# Fitting a nanobody to arginine decarboxylase

A protein surface that mixes charged groups, hydrophobic side chains and exposed backbone poses a chemical problem: a binder must cover the greasy parts while replacing the hydrogen bonds that polar groups made with water. This site on arginine decarboxylase from Alteromonas presented such a mixture across helices, strands and a loop.

Target sequence, possibly a single domain: MLVVPYHIEQFKNCILVTLRGDWDMATNIRYLGELSDCLKRRSGKPFHLIVDMRSWQDPKSDSNMRMKSTIRLDRRNQLSELWLEDENSDTGHIVENFFADVSFPLDRTQSLTEFFSLCETKAEPLVVEYIKSWVAQNS

Starting nanobody: QVQLQESGGGLVQPGGSLRLSCAASGTISINSGMGWYRQAPGKERELVASITSYGHPYYAESVEGRFTISRDNVKNTLYLQMNSLKPEDTAMYYCRDRIFLSWGQGTQVTVSS

Folding the sequences together gives this model.
């Protein structure tokens, strides 16, 4: 069974990202490149980044972290970031290295009901309903 | 590293009230949400309430209407006002930073006649 490692889509002012599987550096490079292109196509329009990273493992190696630090995502118009994690998520290294000093809130949760409650603080009801359908398809 | 210290637990009769506090120190992000969790004997730790850095609260269905979460960003302190306490609220209560995912040591709440 083939596991798709990531998917990026947009709906209104939300960028919706699915991350899955045990990644390597090559997958990270492809993902960050595609995300960077997605952000550029927004042409400065504000956005929320909403990430479903259940069943996802990011490599902790020094070479992977150095690679990620050289890729600069344009977050100047980012309004917030929201992570849906699971009990096996191990993302502290990402927070410490890339999110300690950002100018927007980062919210993290393992609860679907809390996740949708947080989405309501970011998006209109139509968008929240789209996100609920998107999460259901990601399972 | 953020360090968290809970206080305010104790023994209370059904229908009573307690106010829990959680003092945060060390590395603190102004964009960090915080949450209260509880663990009853033999059960998994569960989210009770959370509050975002911008003040949006969330409550588990079992406590909504009875518990109120709040924070004081000047004092870096998180509160949980617990009213109309029930025996099933008996648990060790933990606060947690939602960015670095650090846990406190916990404070015991026991609701018993």
């Amino acid at each position: 069974m083939l596991v798709v490692p990531y998917h990026i889509e947009q709906f209104k002012n939300c960028i919706l990202v699915t991350l899955r599987g045990d990644w390597d550096m090559a997958t990270n490079i492809r993902y960050l490149g595609e995300l960077s292109d997605c952000l550029k196509r927004r042409s400065g329009k504000p956005f929320h980044l909403i990430v479903d990273m259940r069943s996802w493992q990011d490599p902790k190696s020094d070479s992977n972290m150095r690679m990620k630090s050289t890729i600069r995502l344009d977050r100047r118009n980012q309004l917030s970031e929201l992570w849906l994690e699971d009990e096996n998520s191990d993302t502290g290294h990402i927070v410490e290295n890339f999110f300690a000093d950002v100018s927007f809130p980062l919210d993290r949760t393992q609860s679907l009901t809390e996740f949708f409650s947080l989405c309501e603080t970011k998006a209109e009801p139509l968008v929240v309903e789209y996100i609920k359908s998107w999460v259901a398809q990601n399972s | 590293q953020v360090q968290l210290q809970e206080s305010g637990g104790g023994l209370v009769q059904p229908g009573g009230s307690l106010r829990l506090s959680c003092a945060a120190s060390g590395t603190i992000s102004i964009n960090s949400g915080m949450g209260w969790y509880r663990q009853a004997p033999g059960k998994e730790r569960e989210l009770v309430a959370s509050i975002t850095s911008y003040g949006h609260p969330y409550y588990a269905e079992s406590v909504e209407g009875r518990f109120t979460i709040s924070r004081d960003n000047v004092k870096n302190t998180l509160y949980l006002q617990m009213n109309s306490l029930k025996p099933e609220d008996t648990a060790m209560y933990y606060c947690r930073d939602r960015i670095f995912l650090s846990w406190g040591q916990g404070t015991q709440v026991t609701v018993s006649s």

All structures, and every verdict of stronger, weaker or unchanged binding, came from computation rather than measurement. Numbering is sequential along each chain, not by an antibody scheme. Each mutant was made from the best design so far and compared with it, and all substitutions were in the nanobody.

## CDR3 and the target strand

The first mutant carried p.Arg98Lys. The arginine had formed a salt bridge with target Glu114 and a hydrogen bond to the backbone of target Arg108. Predicted affinity rose, and the substitution was kept. Lysine retained the salt bridge, while binder Leu47 came to rest against Glu114. The smaller cation may have fitted more easily.

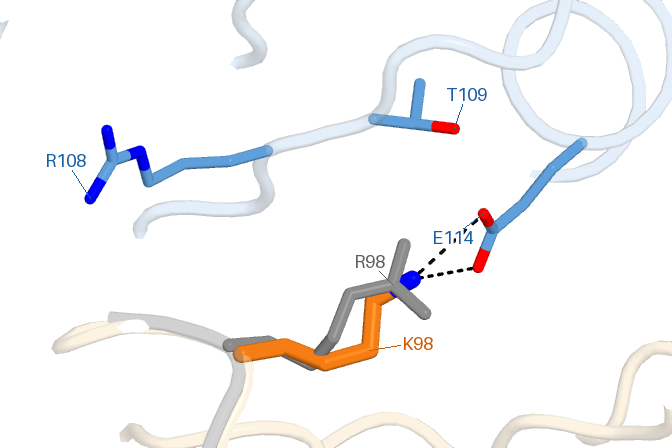
The p.Arg98Lys site, with the old side chain gray, the new one orange, and target Arg108, Thr109 and Glu114 blue. Here and below, any dashes link polar atoms that lie close in one sampled model; the text follows the consensus of the predictions, so the two can differ.

Next, p.Asn31Leu, p.Ser50Lys, p.Ile99Trp and p.Leu101Asp were combined. On the target, Asn31 had contacted Val102 and Pro105, Ser50 had bonded to Glu114, Ile99 had met Leu106 and Arg108, and Leu101 had touched Arg108. Predicted affinity fell sharply. The rejected mutant had no reliable docking position, so no single substitution could be blamed.

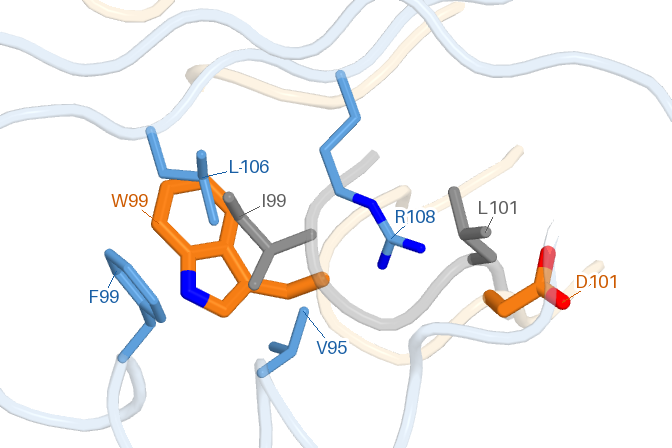
Substitutions p.Ile99Trp and p.Leu101Asp, overlaid on the earlier pose near target Leu106 and Arg108.

The substitution p.Leu101Trp enlarged the leucine lying against target Arg108. Predicted affinity held steady, and the mutant was set aside. Tryptophan hydrogen-bonded to target Glu85 and covered Arg108, Thr109 and Gln110, but binder Asn31 and Tyr54 lost hydrogen bonds, perhaps cancelling the gain.

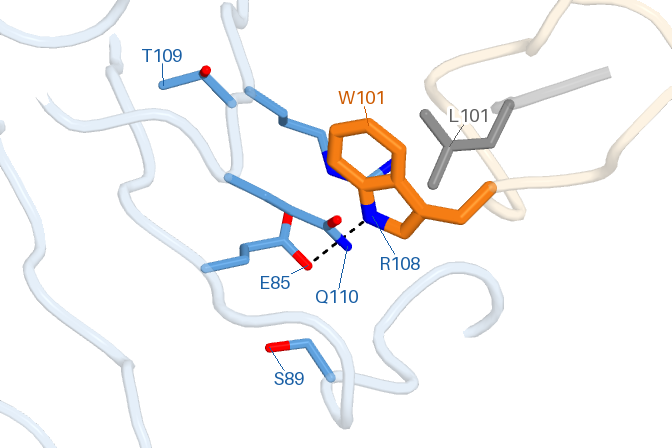
The p.Leu101Trp site beside target Glu85, Arg108, Thr109 and Gln110.

The same p.Leu101Trp was then paired with p.Ile99Leu, replacing an isoleucine that rested on target Leu106 and bonded through its backbone to Arg108. This time predicted affinity rose, and both were carried forward. Leu99 kept the backbone bond and shifted onto target Val95, while Trp101 again reached target Glu85. Since tryptophan alone had been neutral, leucine's different branching probably helped, either independently or together with it.

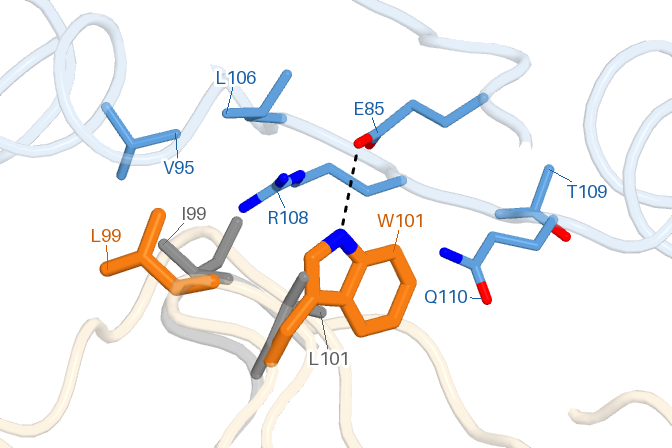
Substitutions p.Ile99Leu and p.Leu101Trp near target Glu85, Val95, Leu106 and Arg108.

## CDR2, the target helix and neighboring contacts

Another mutant combined p.Asn31Lys, p.Ser50Asn, p.Ser53Pro and p.Tyr58Ser. Asn31 had engaged target Val102, Phe104 and Leu106, Ser50 had bonded to Glu114, Ser53 had grazed Pro105, and Tyr58 had lain along the target helix. A steep fall in predicted affinity ruled it out. No dependable complex emerged, possibly because several anchoring contacts were disturbed together.

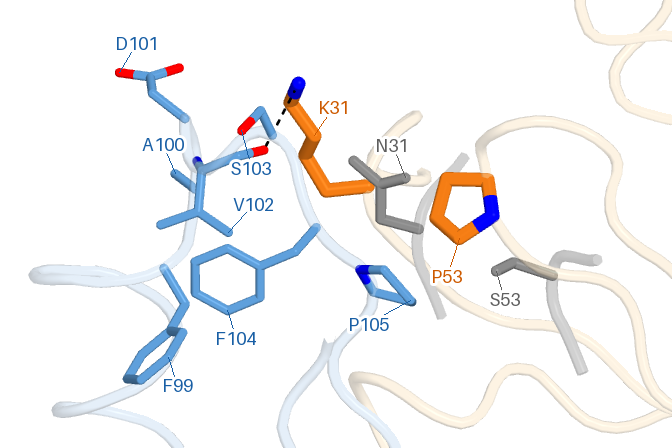
Substitutions p.Asn31Lys and p.Ser53Pro near target Val102, Phe104 and Pro105.

On its own, p.Tyr58Arg replaced a tyrosine that hydrogen-bonded to target Thr113 and lay across Thr113, Glu114 and Ser117. Predicted affinity fell greatly, so tyrosine stayed. The mutant could not be placed with confidence. A flexible cation apparently could not stand in for the ring, even beside a glutamate.

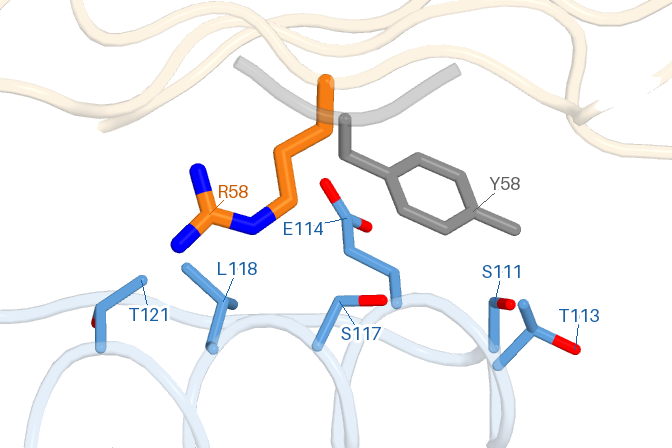
The p.Tyr58Arg site beside target Thr113, Glu114 and Ser117.

With p.Ser50Thr, a methyl group was added to the serine bonded to target Glu114. Predicted affinity was essentially unchanged, and serine remained. Threonine preserved the bond and pressed against Glu114, but binder Leu47 lost its contact there, suggesting an even trade.

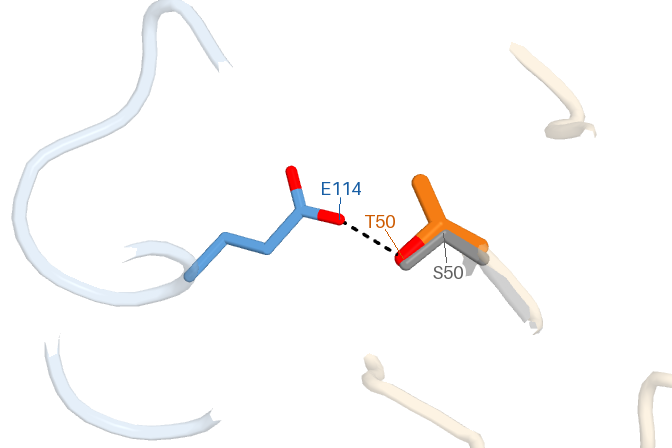
The p.Ser50Thr site beside target Glu114.

The substitutions p.Asn31Gly, p.Tyr54Gln, p.Lys98Arg and p.Phe100Leu came together. Asn31 had held the target loop, and Tyr54 had touched target Pro105 and hydrogen-bonded to Asp107, Thr121 and Lys122. Lys98 had engaged target Arg108 and Glu114, and Phe100 had met Val95. Predicted affinity fell far, and the mutant was dropped. Arg98 kept both partners, but Gly31 and Gln54 made no stable contacts, and Leu100 only brushed target Glu96 and Arg108. The salt bridge evidently could not compensate.

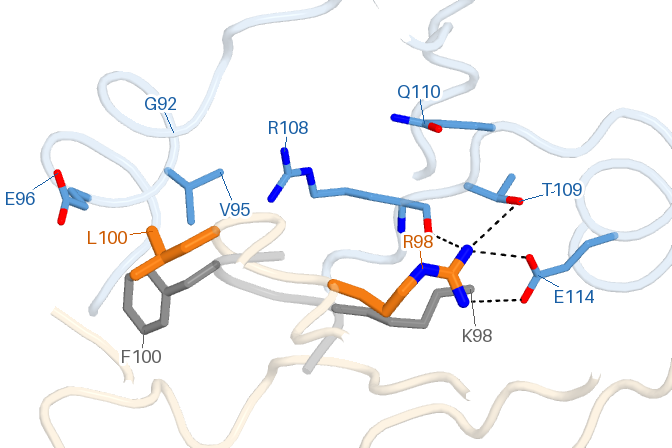
Substitutions p.Lys98Arg and p.Phe100Leu near target Val95, Glu96, Arg108 and Glu114.

The pair p.Thr52Ile and p.Tyr58Leu replaced a threonine that skimmed target Asp107 and Leu118 and the tyrosine on the helix. There was a large fall in predicted affinity, and neither was kept. No convincing binding mode remained. This fitted a need for a ring at binder position 58, although Ile52 could also have been responsible.

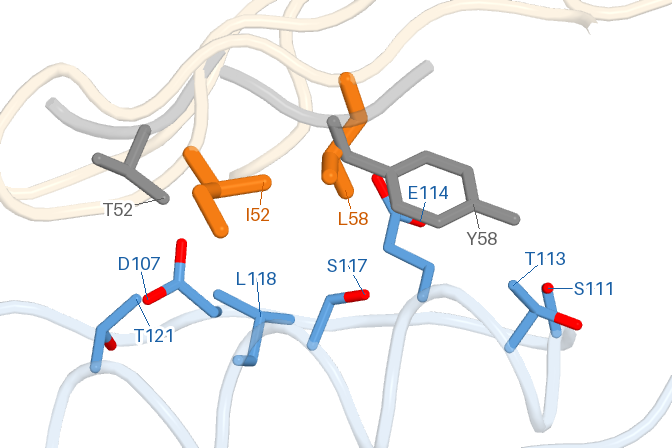
Substitutions p.Tyr58Leu and p.Thr52Ile near target Asp107, Thr113, Glu114 and Leu118.

## The hydrophobic patch and its polar surroundings

One mutant brought together p.Asn31Ala, p.Lys98Glu, p.Leu99Tyr and p.Trp101Ser. The old residues had contacted, respectively, the target's loop, its Arg108 and Glu114, its Val95 and Arg108, and the surface around its Glu85. Predicted affinity fell heavily, and the set was discarded. The modelled placement was uncertain, but repulsion between binder Glu98 and target Glu114 was one plausible contributor.

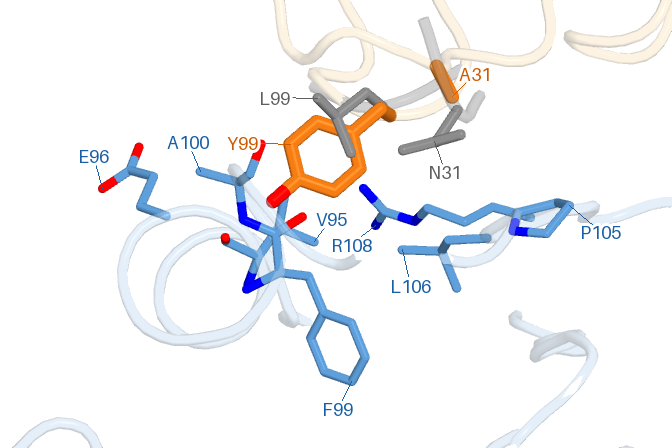
Substitutions p.Leu99Tyr and p.Asn31Ala, overlaid on the earlier pose near target Val95, Pro105 and Leu106.

In p.Phe100Tyr, the ring resting on target Val95 gained a hydroxyl. Predicted affinity stayed level, so phenylalanine was retained. Tyrosine made the same contact, and its hydroxyl seemed to find no partner.

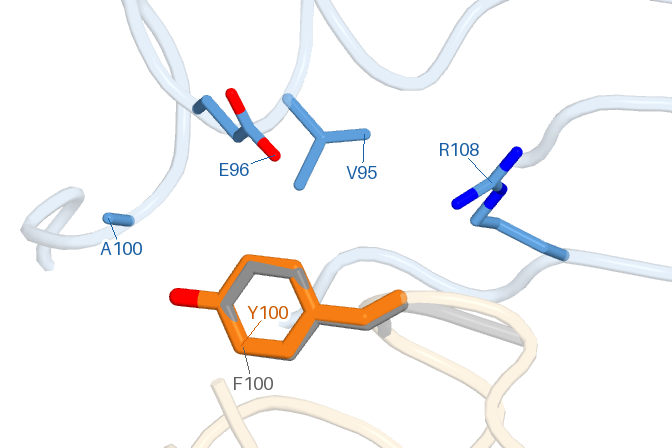
The p.Phe100Tyr site beside target Val95 and Glu96.

Then came p.Gly33Tyr, p.Tyr54Met, p.Leu99Asp and p.Trp101Ser. Gly33 had grazed target Leu106, Tyr54 had bridged the target's strand and helix, and Leu99 and Trp101 had lain against target Val95 and Arg108, respectively. Predicted affinity fell steeply, and none was adopted. The mutant lacked a trustworthy pose. Lost hydrogen bonds or a charge beside the hydrophobic patch may have contributed.

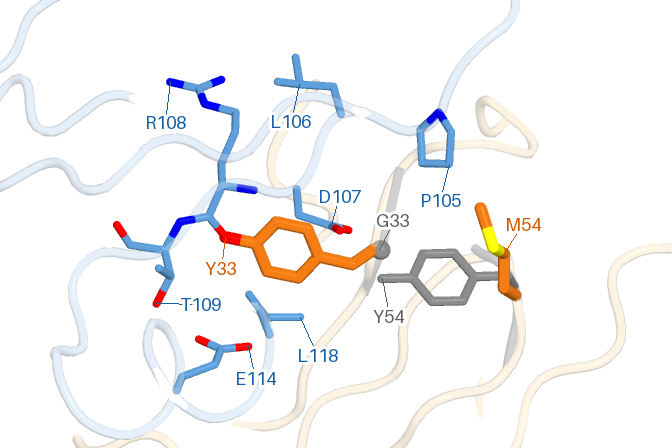
Substitutions p.Tyr54Met and p.Gly33Tyr, overlaid on the earlier pose near target Pro105, Leu106 and Asp107.

Combining p.Ser50Thr with p.Phe100Tyr revisited the contacts with target Glu114 and Val95. Predicted affinity scarcely moved, leaving the best design so far in place. Each new residue made the contacts it had made alone, with no sign of cooperation.

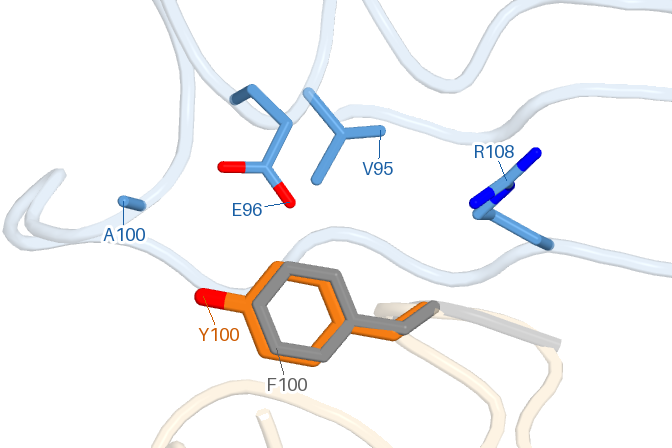
The p.Phe100Tyr site near target Val95, Glu96 and Arg108.

A further mutant carried p.Ser32Gly, p.Ser50Thr, p.Tyr58Phe and p.Trp101Leu. On the target, Ser32 had brushed Leu106, while Ser50, Tyr58 and Trp101 had hydrogen-bonded to Glu114, Thr113 and Glu85, respectively. Predicted affinity rose, making this the best design so far.

Phe58 still covered the helix without the hydroxyl, Thr50 held target Glu114, Gly32 remained peripheral, and Leu101 touched target Arg108. Binder Asn31 exchanged its bond to target Val102 for bonds to the backbone of target Phe99 and Phe104, and binder Leu99 also reached target Leu106. The interface may have settled more snugly, though no substitution could be credited alone.

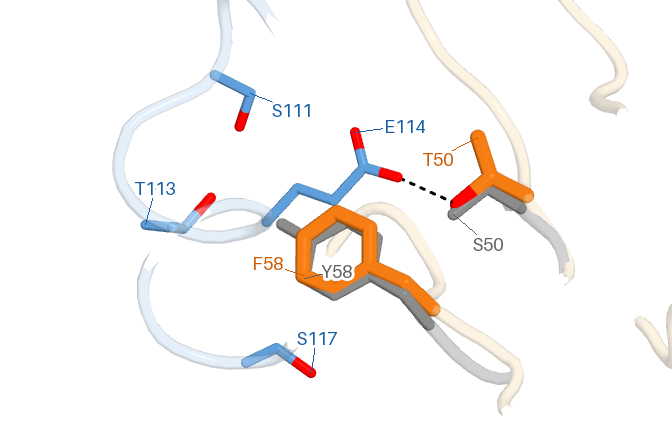
Substitutions p.Tyr58Phe and p.Ser50Thr near target Thr113, Glu114 and Ser117.

The substitution p.Phe100Ile removed the ring lying on target Val95. No appreciable change in predicted affinity followed, and it was not kept. Isoleucine merely grazed target Arg108, while binder Asn31 returned to its earlier loop contacts. The ring's contact with Val95 therefore appeared dispensable.

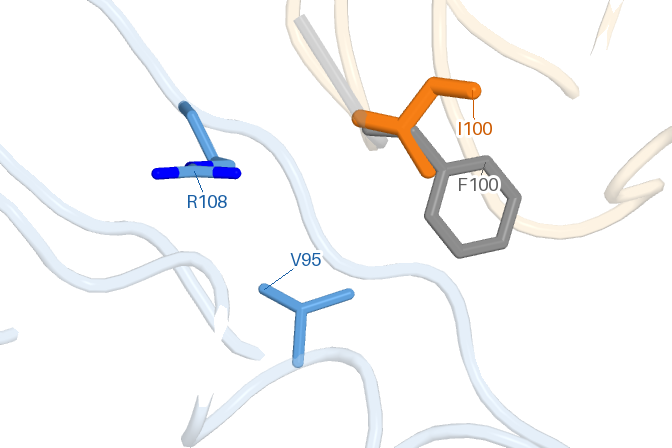
The p.Phe100Ile site near target Val95 and Arg108.

The pair p.Tyr54Met and p.Leu99Glu replaced the tyrosine bonded to target Asp107, Thr121 and Lys122 and the leucine covering target Val95 and Leu106. Predicted affinity fell sharply, and both were rejected. No reliable complex was obtained. Methionine could not reproduce the hydroxyl's bonds, and glutamate would be costly to bury, so either might have explained the loss.

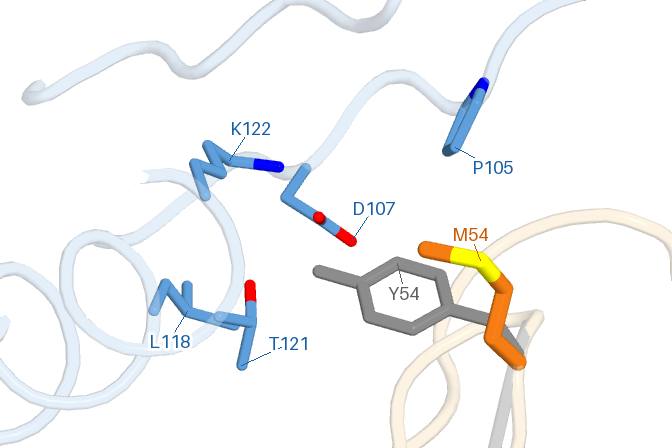
The p.Tyr54Met site, overlaid on the earlier pose near target Asp107, Thr121 and Lys122.

## The whole interface

The best design overall carried p.Ser32Gly, p.Ser50Thr, p.Tyr58Phe, p.Arg98Lys and p.Ile99Leu, with position 101 back at leucine. Its predicted affinity was far above that of the starting nanobody, and its interface was modelled with confidence.

Its sequence: QVQLQESGGGLVQPGGSLRLSCAASGTISINGGMGWYRQAPGKERELVATITSYGHPFYAESVEGRFTISRDNVKNTLYLQMNSLKPEDTAMYYCRDKLFLSWGQGTQVTVSS

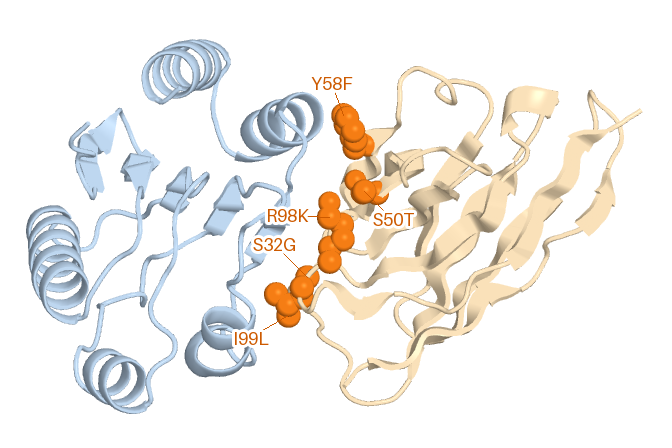
The final complex, with the target pale blue, the binder pale orange, and side chains differing from the start as orange spheres.

Along the target helix, the predictions favored an aromatic ring at binder position 58, with no need for its hydroxyl. Target Glu114 was best met by lysine at binder position 98 and serine or threonine at 50. Binder Asn31 bonded to the target backbone, Tyr54 linked strand and helix, and His56 bonded to target Ser117, although none of these three was tested alone.

In CDR3, the predictions favored leucine at 99 against target Val95 and Leu106. Binder position 100 tolerated phenylalanine, tyrosine or isoleucine, and 101 accepted leucine or tryptophan. They disfavored arginine at 58, along with combinations that removed that ring, replaced Asn31 or Tyr54, or put acidic side chains at binder positions 98, 99 or 101.